Biochemist: What surface does the binder cover? The target is dCTP deaminase from an unclassified Halobacteriales archaeon, possibly just one domain of it, and we start from a 64-residue minibinder.

Target: MTEDDVDTPFEAFWGDLLDDVEATAVEYREEGWETHELTVGDVTALYARDKPYGLDVLVPESEFDLVDDLREGTIFDSSEVYARTVGPTVFLLIVELASETNDAVLIPAYFNHTTDGELLDAAAEGDGMRVHVRSLGSDHRVTFRHEDYTLFEPDEDEGDAEGAETADGAAPE

Starting binder: RFSFLDDLSDAERRNLLVWLREAGEEIYERGMRDSEAAYRFLEENRLNIFVRAYRRIAEEYRRQ

Here is the predicted structure of the unmutated complex.
């Protein structure tokens, strides 16, 4: 249970994730969505027993207010989670979708699955993964819930092949 | 003057500039009175991009 002393892998790829947010937002806008890309200042994995569990995402006050207003004004009825594992870190692009208003909130996030793997345990034992949006001045959080927490799990490899790597992994498509 | 900005990607630079606008005044005001108070504010709020930059600048400034 020693302190994780690796502090560089997520920093090296954080910029890449931010580029992916911009590219993904373009794709959603081309499909008719109004996109709201959050400018994340920090992401903390919460899994202590005396606190709500989830990914705690710090955003600017104006963006928090926007998300809060959206949640009051419409229902977010679906989501997409794009995950890529780089070493000990799961990088995430979380997209919250309100199909009745065509609003898409794009939330870049991450967590260290080797030191903070208890987050996944909390999600499995609870009601899925929670993503909390907060600001420096907020007394509360706007929380999105993802029933299928496995979307946040580290991947073992790129192939989505089931099992048996030995024989049929060569087929393309 | 801020050469570390040249090392950031466009997206990282935009992100940093948004956060400078968001929290820069409070960071500045705390730093005017006590550099440790400013540093503590950054750590308590987990503003990691600023913590690294502020620590580097403060260390170089103090070492002459």

Structural biologist: It covers a patch of helices, strands and loops, where aromatic and aliphatic side chains lie among acidic ones. All the structures and outcomes here are computed, with no experiment behind them.

Biochemist: The opening design changes binder arginine 1 to proline and arginine 46 to glycine. Would that make predicted binding worse or better?

Structural biologist: Better, so this becomes the running best. The starting binder has no reliable placement on the target, and this one does. Pro1 makes no lasting contact, while Gly46, in a loop, just grazes target Gly41 and Asp42. Glycine may let that loop fit closer, but neither edit can be credited alone.

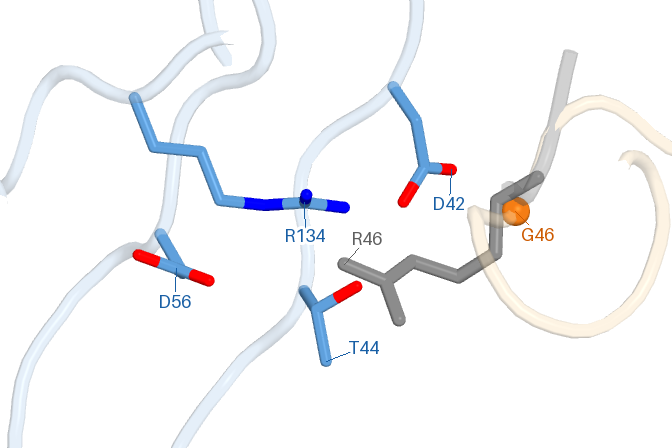
Arginine 46 to glycine near target Asp42, Thr44, Asp56 and Arg134, with the old side chain gray, the new one orange and target residues blue. Each close-up shows one of several predicted models, with close polar atoms joined by dashes; only those that persist from model to model count as bonds in the text.

Biochemist: With asparagine 15 to glutamine, is the design predicted to bind more tightly than the running best?

Structural biologist: No, less tightly. Asn15, in the binder's first helix, lies against target Leu18 and Thr39 and hydrogen-bonds to the Val40 backbone. With glutamine, the placement becomes uncertain. The same amide on a longer arm probably fits this spot poorly.

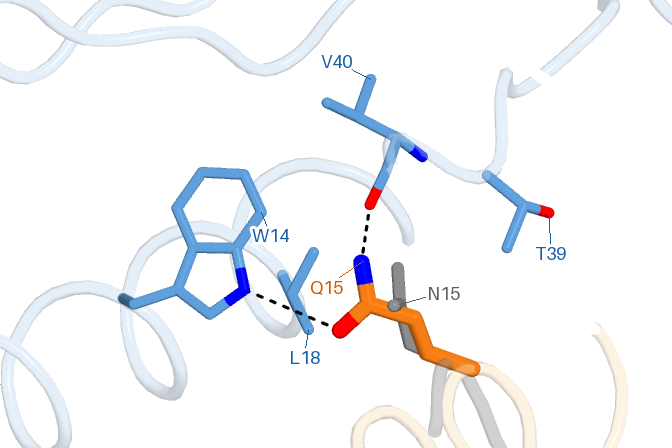
Asparagine 15 to glutamine, with target Trp14, Leu18, Thr39 and Val40.

Biochemist: Does tryptophan 19 to tyrosine tighten or loosen the modelled complex?

Structural biologist: It loosens it greatly. Trp19, on the same helix, hydrogen-bonds to the backbone of target Thr39 and nestles among Val40, Gly41, Leu58, Val59, Pro60 and Leu136. The tyrosine design finds no dependable pose. Presumably a single ring cannot both fill that largely nonpolar site and put a donor where the indole does.

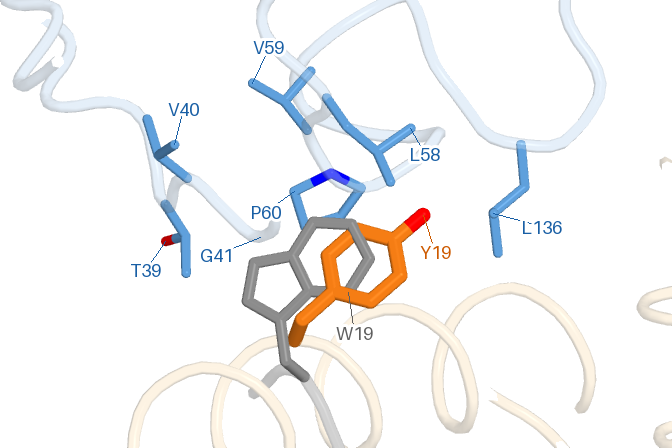
Tryptophan 19 to tyrosine, with target Thr39, Val40, Gly41, Leu58, Val59, Pro60 and Leu136.

Biochemist: Would leucine 17 to glutamate leave predicted binding unaffected?

Structural biologist: No, it would rise sharply, and Glu17 joins the running best. Neither residue keeps contact with the target from this first-helix position, yet the pose shifts. Binder Asn48 gains a backbone hydrogen bond with target Gly41 and contact with Asp42, and binder Ile49 reaches target Trp14. Binder Asn15 lets go of Leu18 and Val40, and Trp19 also leaves Val40. The effect seems indirect, and the contacts don't reveal its cause.

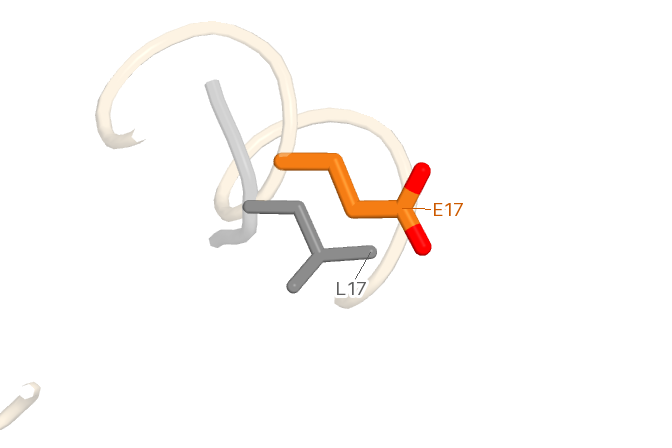
Leucine 17 to glutamate, with no target residue near enough to draw.

Biochemist: True or false: tryptophan 19 to tyrosine with isoleucine 49 to proline would outperform the running best in predicted binding.

Structural biologist: False, it would fall far short, with no trustworthy pose. Ile49, in the binder's fourth helix, touches target Trp14, Val40, Gly41, Asp42 and Tyr110, and its backbone hydrogen-bonds to that of Gly41. Proline could disrupt this, but Tyr19 was already damaging alone, so proline's share is unclear.

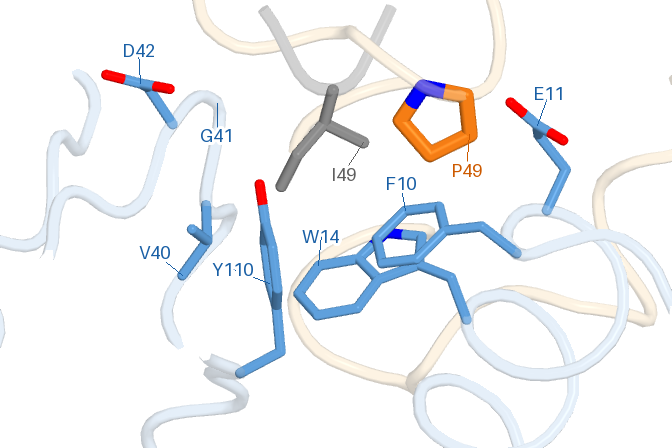
Isoleucine 49 to proline, overlaid on the earlier pose, with target Phe10, Glu11, Trp14, Val40, Gly41, Asp42 and Tyr110.

Biochemist: Would valine 18 to serine plus arginine 56 to isoleucine make expected binding worse or better?

Structural biologist: Much worse. Binder Val18 rests on target Thr39, and Arg56, in the fourth helix, forms a salt bridge with target Glu11. The design gives up both a nonpolar contact and a complementary charge, and has no clear placement. Either loss could be responsible.

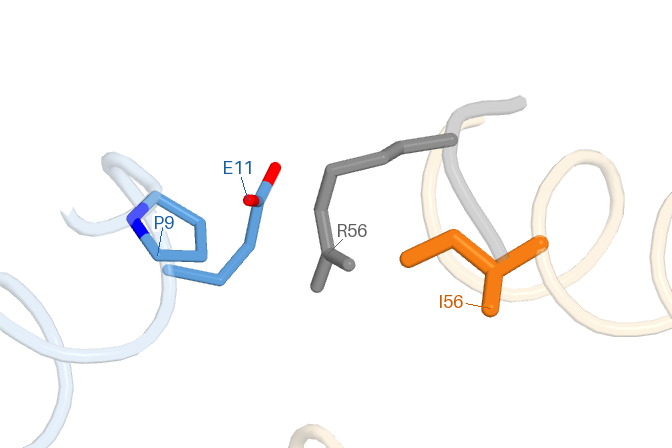
Arginine 56 to isoleucine, overlaid on the earlier pose, with target Pro9 and Glu11.

Biochemist: Now that Glu17 is present, does asparagine 15 to glutamine give tighter predicted binding than the running best?

Structural biologist: No, far weaker. Asn15 now touches only target Thr39. Glutamine keeps that and adds Leu18, while binder Trp19 picks up Leu136. These contacts don't explain the drop, but glutamine has now fared worse in both settings.

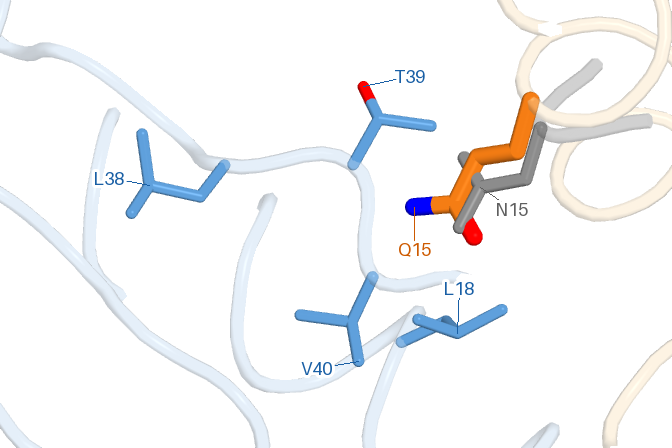
Asparagine 15 to glutamine, with target Leu18, Leu38, Thr39 and Val40.

Biochemist: Do valine 18 to isoleucine and arginine 56 to methionine tighten or loosen the computed complex?

Structural biologist: They loosen it considerably. Ile18 still meets target Thr39, but uncharged Met56 loses hold of Glu11. The pose moves, binder Asn48 loses its backbone bond to Gly41, and binder Glu12 comes close to the like-charged target Glu11. I suspect the missing salt bridge, though the paired edits prevent proof.

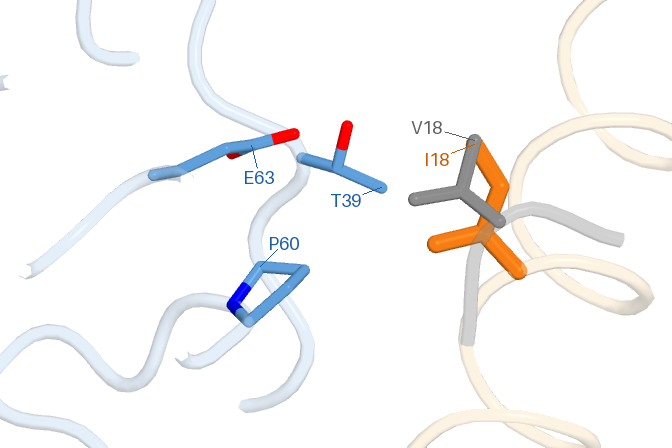
Valine 18 to isoleucine, with target Thr39, Pro60 and Glu63.

Biochemist: Would asparagine 45 to aspartate with isoleucine 49 to valine leave modelled binding unaffected?

Structural biologist: No, it would drop steeply, and the pose becomes unreliable. Asn45, in the binder's third helix, sits against target Leu136. Aspartate brings negative charge to an acidic target, and valine offers less bulk to the site around target Trp14 and Tyr110. Both are plausible costs.

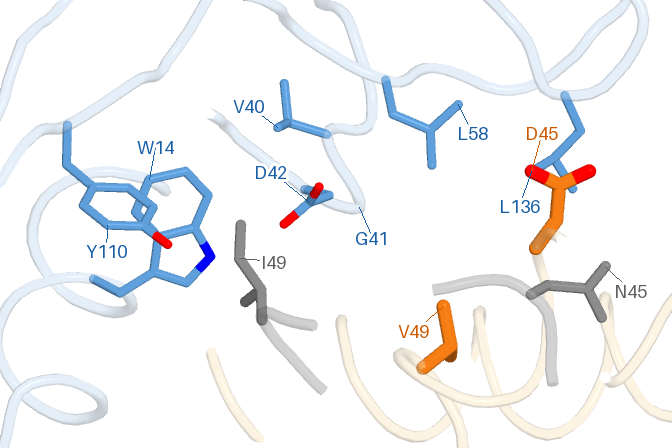
Isoleucine 49 to valine and asparagine 45 to aspartate, overlaid on the earlier pose, with target Trp14, Val40, Gly41, Asp42, Leu58, Tyr110 and Leu136.

Biochemist: True or false: alanine 11 to methionine with arginine 52 to asparagine would beat the running best in predicted binding.

Structural biologist: False, it would trail badly. Binder Ala11 sits against target Leu18, whereas Met11 only brushes Leu18 and Asp19. Arg52, in the fourth helix, lies on target Phe10, a contact the shorter asparagine loses. The binder shifts, breaking Asn48's backbone bond to Gly41 and the salt bridge from binder Arg14 to target Glu22. Either edit might drive that.

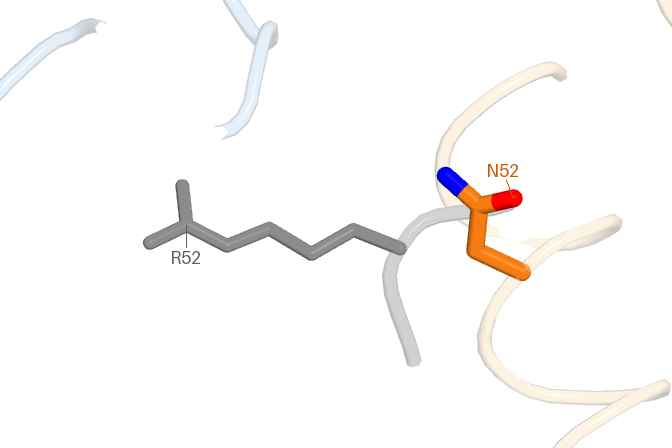
Arginine 52 to asparagine, with the old binder overlaid on the new pose and no target residue near enough to draw.

Biochemist: Would alanine 11 to asparagine, on its own, make predicted binding worse or better?

Structural biologist: Far worse, with no settled placement. Alanine's methyl group meets target Leu18 from the first helix. A polar amide probably suits that greasy neighbour poorly, and asparagine also favors helices less.

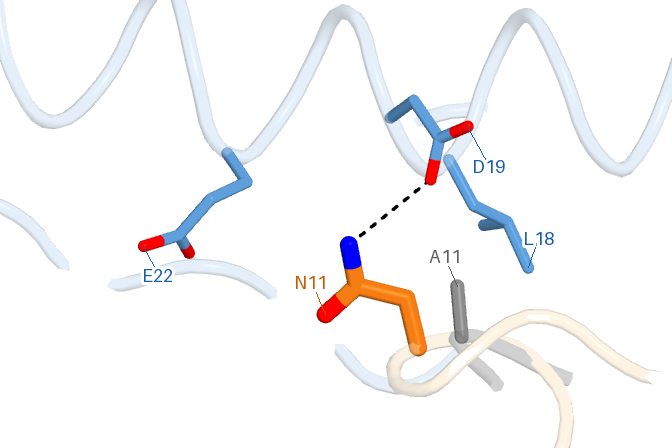
Alanine 11 to asparagine, with target Leu18, Asp19 and Glu22.

Biochemist: With asparagine 45 to serine and isoleucine 49 to threonine, is binding expected to be tighter than in the running best?

Structural biologist: No, much weaker, and the pose is uncertain. Serine has less reach toward target Leu136. Threonine keeps isoleucine's branching but brings a hydroxyl to the mostly nonpolar site by target Trp14 and Val40. Their effects can't be separated.

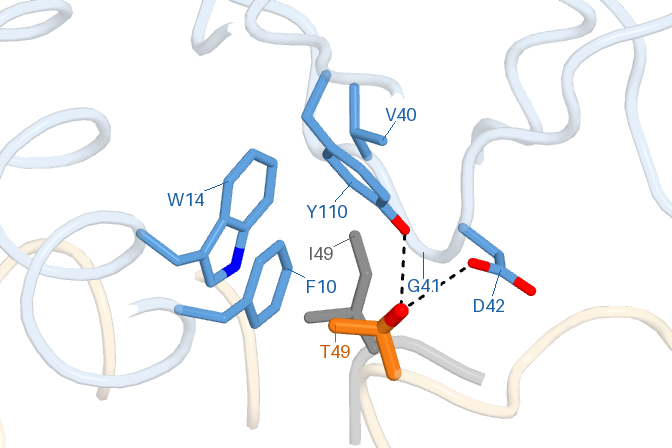
Isoleucine 49 to threonine, with target Phe10, Trp14, Val40, Gly41, Asp42 and Tyr110.

Biochemist: Do arginine 14 to tyrosine and asparagine 48 to arginine tighten or loosen the modelled complex?

Structural biologist: They loosen it severely, leaving no credible pose. Tyrosine cannot replace binder Arg14's salt bridge to target Glu22. Asn48 hydrogen-bonds to target Asp42 as well as to the Gly41 backbone, and arginine, despite its attractive charge, may be too long there.

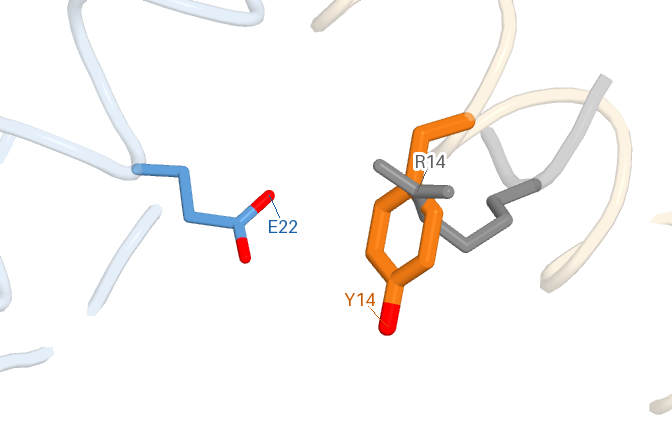
Arginine 14 to tyrosine, overlaid on the earlier pose, with target Glu22.

Biochemist: Would arginine 14 to serine plus asparagine 15 to aspartate leave predicted binding unaffected?

Structural biologist: No, it would fall a long way, with the placement again in doubt. Serine removes the charge paired with target Glu22, and aspartate puts an acid where binder Asn15 meets Thr39. Both make this helix more negative, which likely sits badly with an acidic surface.

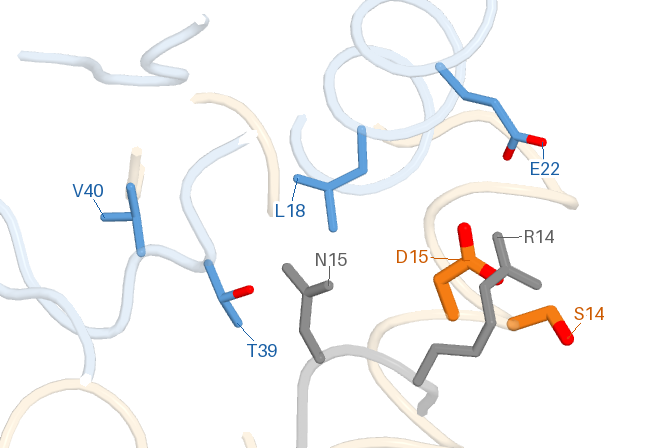
Asparagine 15 to aspartate and arginine 14 to serine, overlaid on the earlier pose, with target Leu18, Glu22, Thr39 and Val40.

Biochemist: True or false: arginine 52 to lysine would outperform the running best in computed binding.

Structural biologist: False, the two would roughly tie, so Arg52 stays. Lysine preserves the contact with target Phe10 and adds a hydrogen bond to Tyr110, without evident gain. Either long, basic side chain seems to serve.

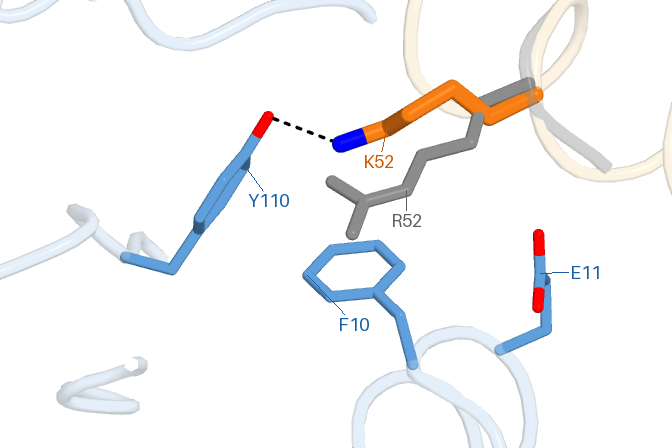
Arginine 52 to lysine, with target Phe10, Glu11 and Tyr110.

Biochemist: Would asparagine 45 to histidine with isoleucine 49 to leucine make expected binding worse or better?

Structural biologist: Much worse, without a dependable pose. Leucine matches isoleucine in size and greasiness, so its branching may misfit against target Trp14 and Val40. Equally, histidine may crowd target Leu136.

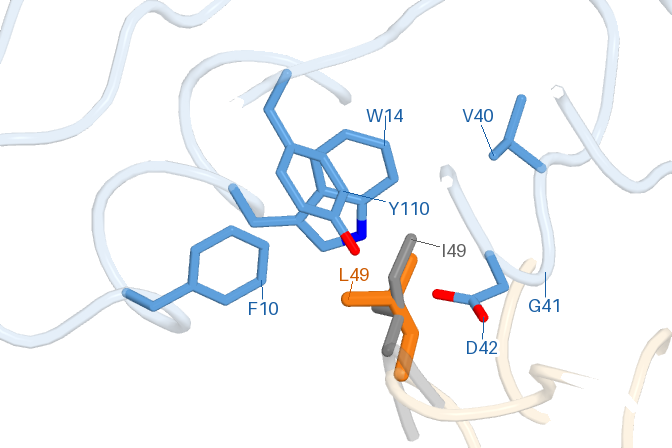
Isoleucine 49 to leucine, with target Phe10, Trp14, Val40, Gly41, Asp42 and Tyr110.

Biochemist: With aspartate 7 to arginine and glutamate 12 to leucine, is the design predicted to bind more tightly than the running best?

Structural biologist: Yes, more tightly, and both edits carry forward. Binder Glu12 only skims target Glu11, Trp14, Gly15 and Leu18, whereas Leu12 settles against Glu11, Trp14 and Leu18. Binder Ile49 also gains target Phe10. Leucine's nonpolar fit is the visible explanation. Loop position 7 makes no stable contact either way, but its charge reversal could help at a distance.

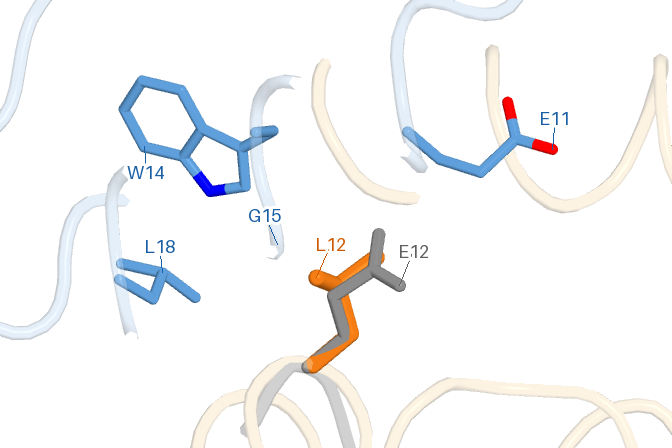
Glutamate 12 to leucine, with target Glu11, Trp14, Gly15 and Leu18.

Biochemist: Does alanine 11 to isoleucine tighten or loosen the modelled complex?

Structural biologist: Neither, it is about the same, and Ala11 stays. Isoleucine keeps target Leu18 and extends to Gly15 and Glu22, with no clear benefit. Given the asparagine result, polarity may matter more than size here, though the surrounding binder has since changed.

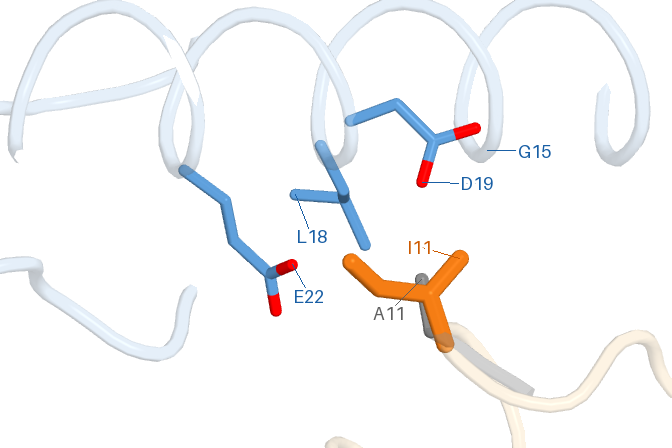
Alanine 11 to isoleucine, with target Gly15, Leu18, Asp19 and Glu22.

Biochemist: Would isoleucine 49 to proline, by itself, leave predicted binding unaffected?

Structural biologist: No, it would drop heavily. Proline retains target Phe10, Asp42 and Tyr110 but loses Trp14, Val40 and Gly41. The backbone hydrogen bonds to Gly41 from binder positions 48 and 49 both disappear. Proline has no backbone NH to donate and a compact ring, which probably accounts for the lost bonding and packing.

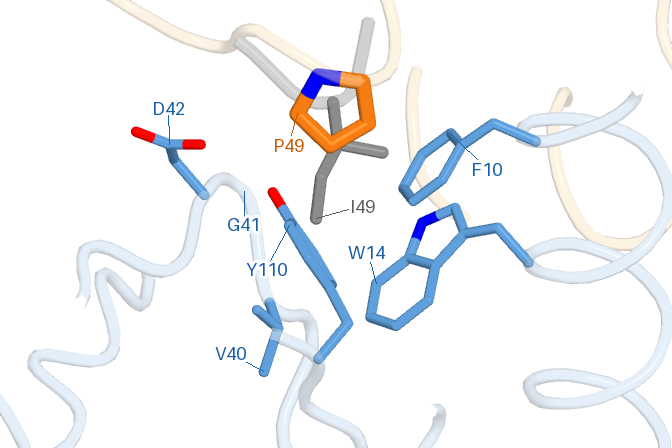
Isoleucine 49 to proline, with target Phe10, Trp14, Val40, Gly41, Asp42 and Tyr110.

Biochemist: Which design is best overall?

Structural biologist: The one carrying Pro1, Arg7, Leu12, Glu17 and Gly46. Its interface is modelled with confidence, and its predicted binding is far better than the starting binder's.

Final binder: PFSFLDRLSDALRRNLEVWLREAGEEIYERGMRDSEAAYRFLEENGLNIFVRAYRRIAEEYRRQ

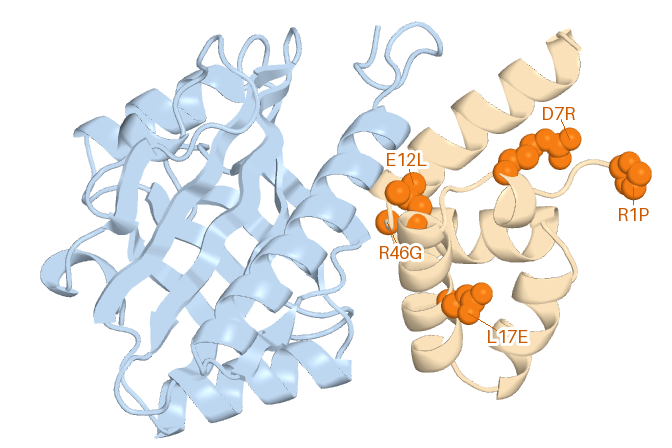
The whole final complex, with the target pale blue, the binder pale orange and side chains that differ from the start as orange spheres.

Biochemist: So what does this target want from a binder?

Structural biologist: The predictions favor two nonpolar anchors: binder Trp19 by target Leu58, Val59 and Pro60, and binder Ile49 by target Phe10, Trp14 and Tyr110. Backbone hydrogen bonds secure them, from Trp19 to target Thr39 and from Asn48 and Ile49 to target Gly41. Facing target Leu18, they favor alanine or isoleucine at binder position 11 and probably leucine at 12. Position 15 prefers asparagine, and 52 accepts arginine or lysine. Binder Arg14 and Arg56 pair with target Glu22 and Glu11 and look worth keeping, as do Val18 and Asn45, though none was edited alone. Glu17 helps without touching the target. The edits to avoid are tyrosine at 19, proline at 49, glutamine at 15 and asparagine at 11, and extra contacts alone are no promise of tighter predicted binding.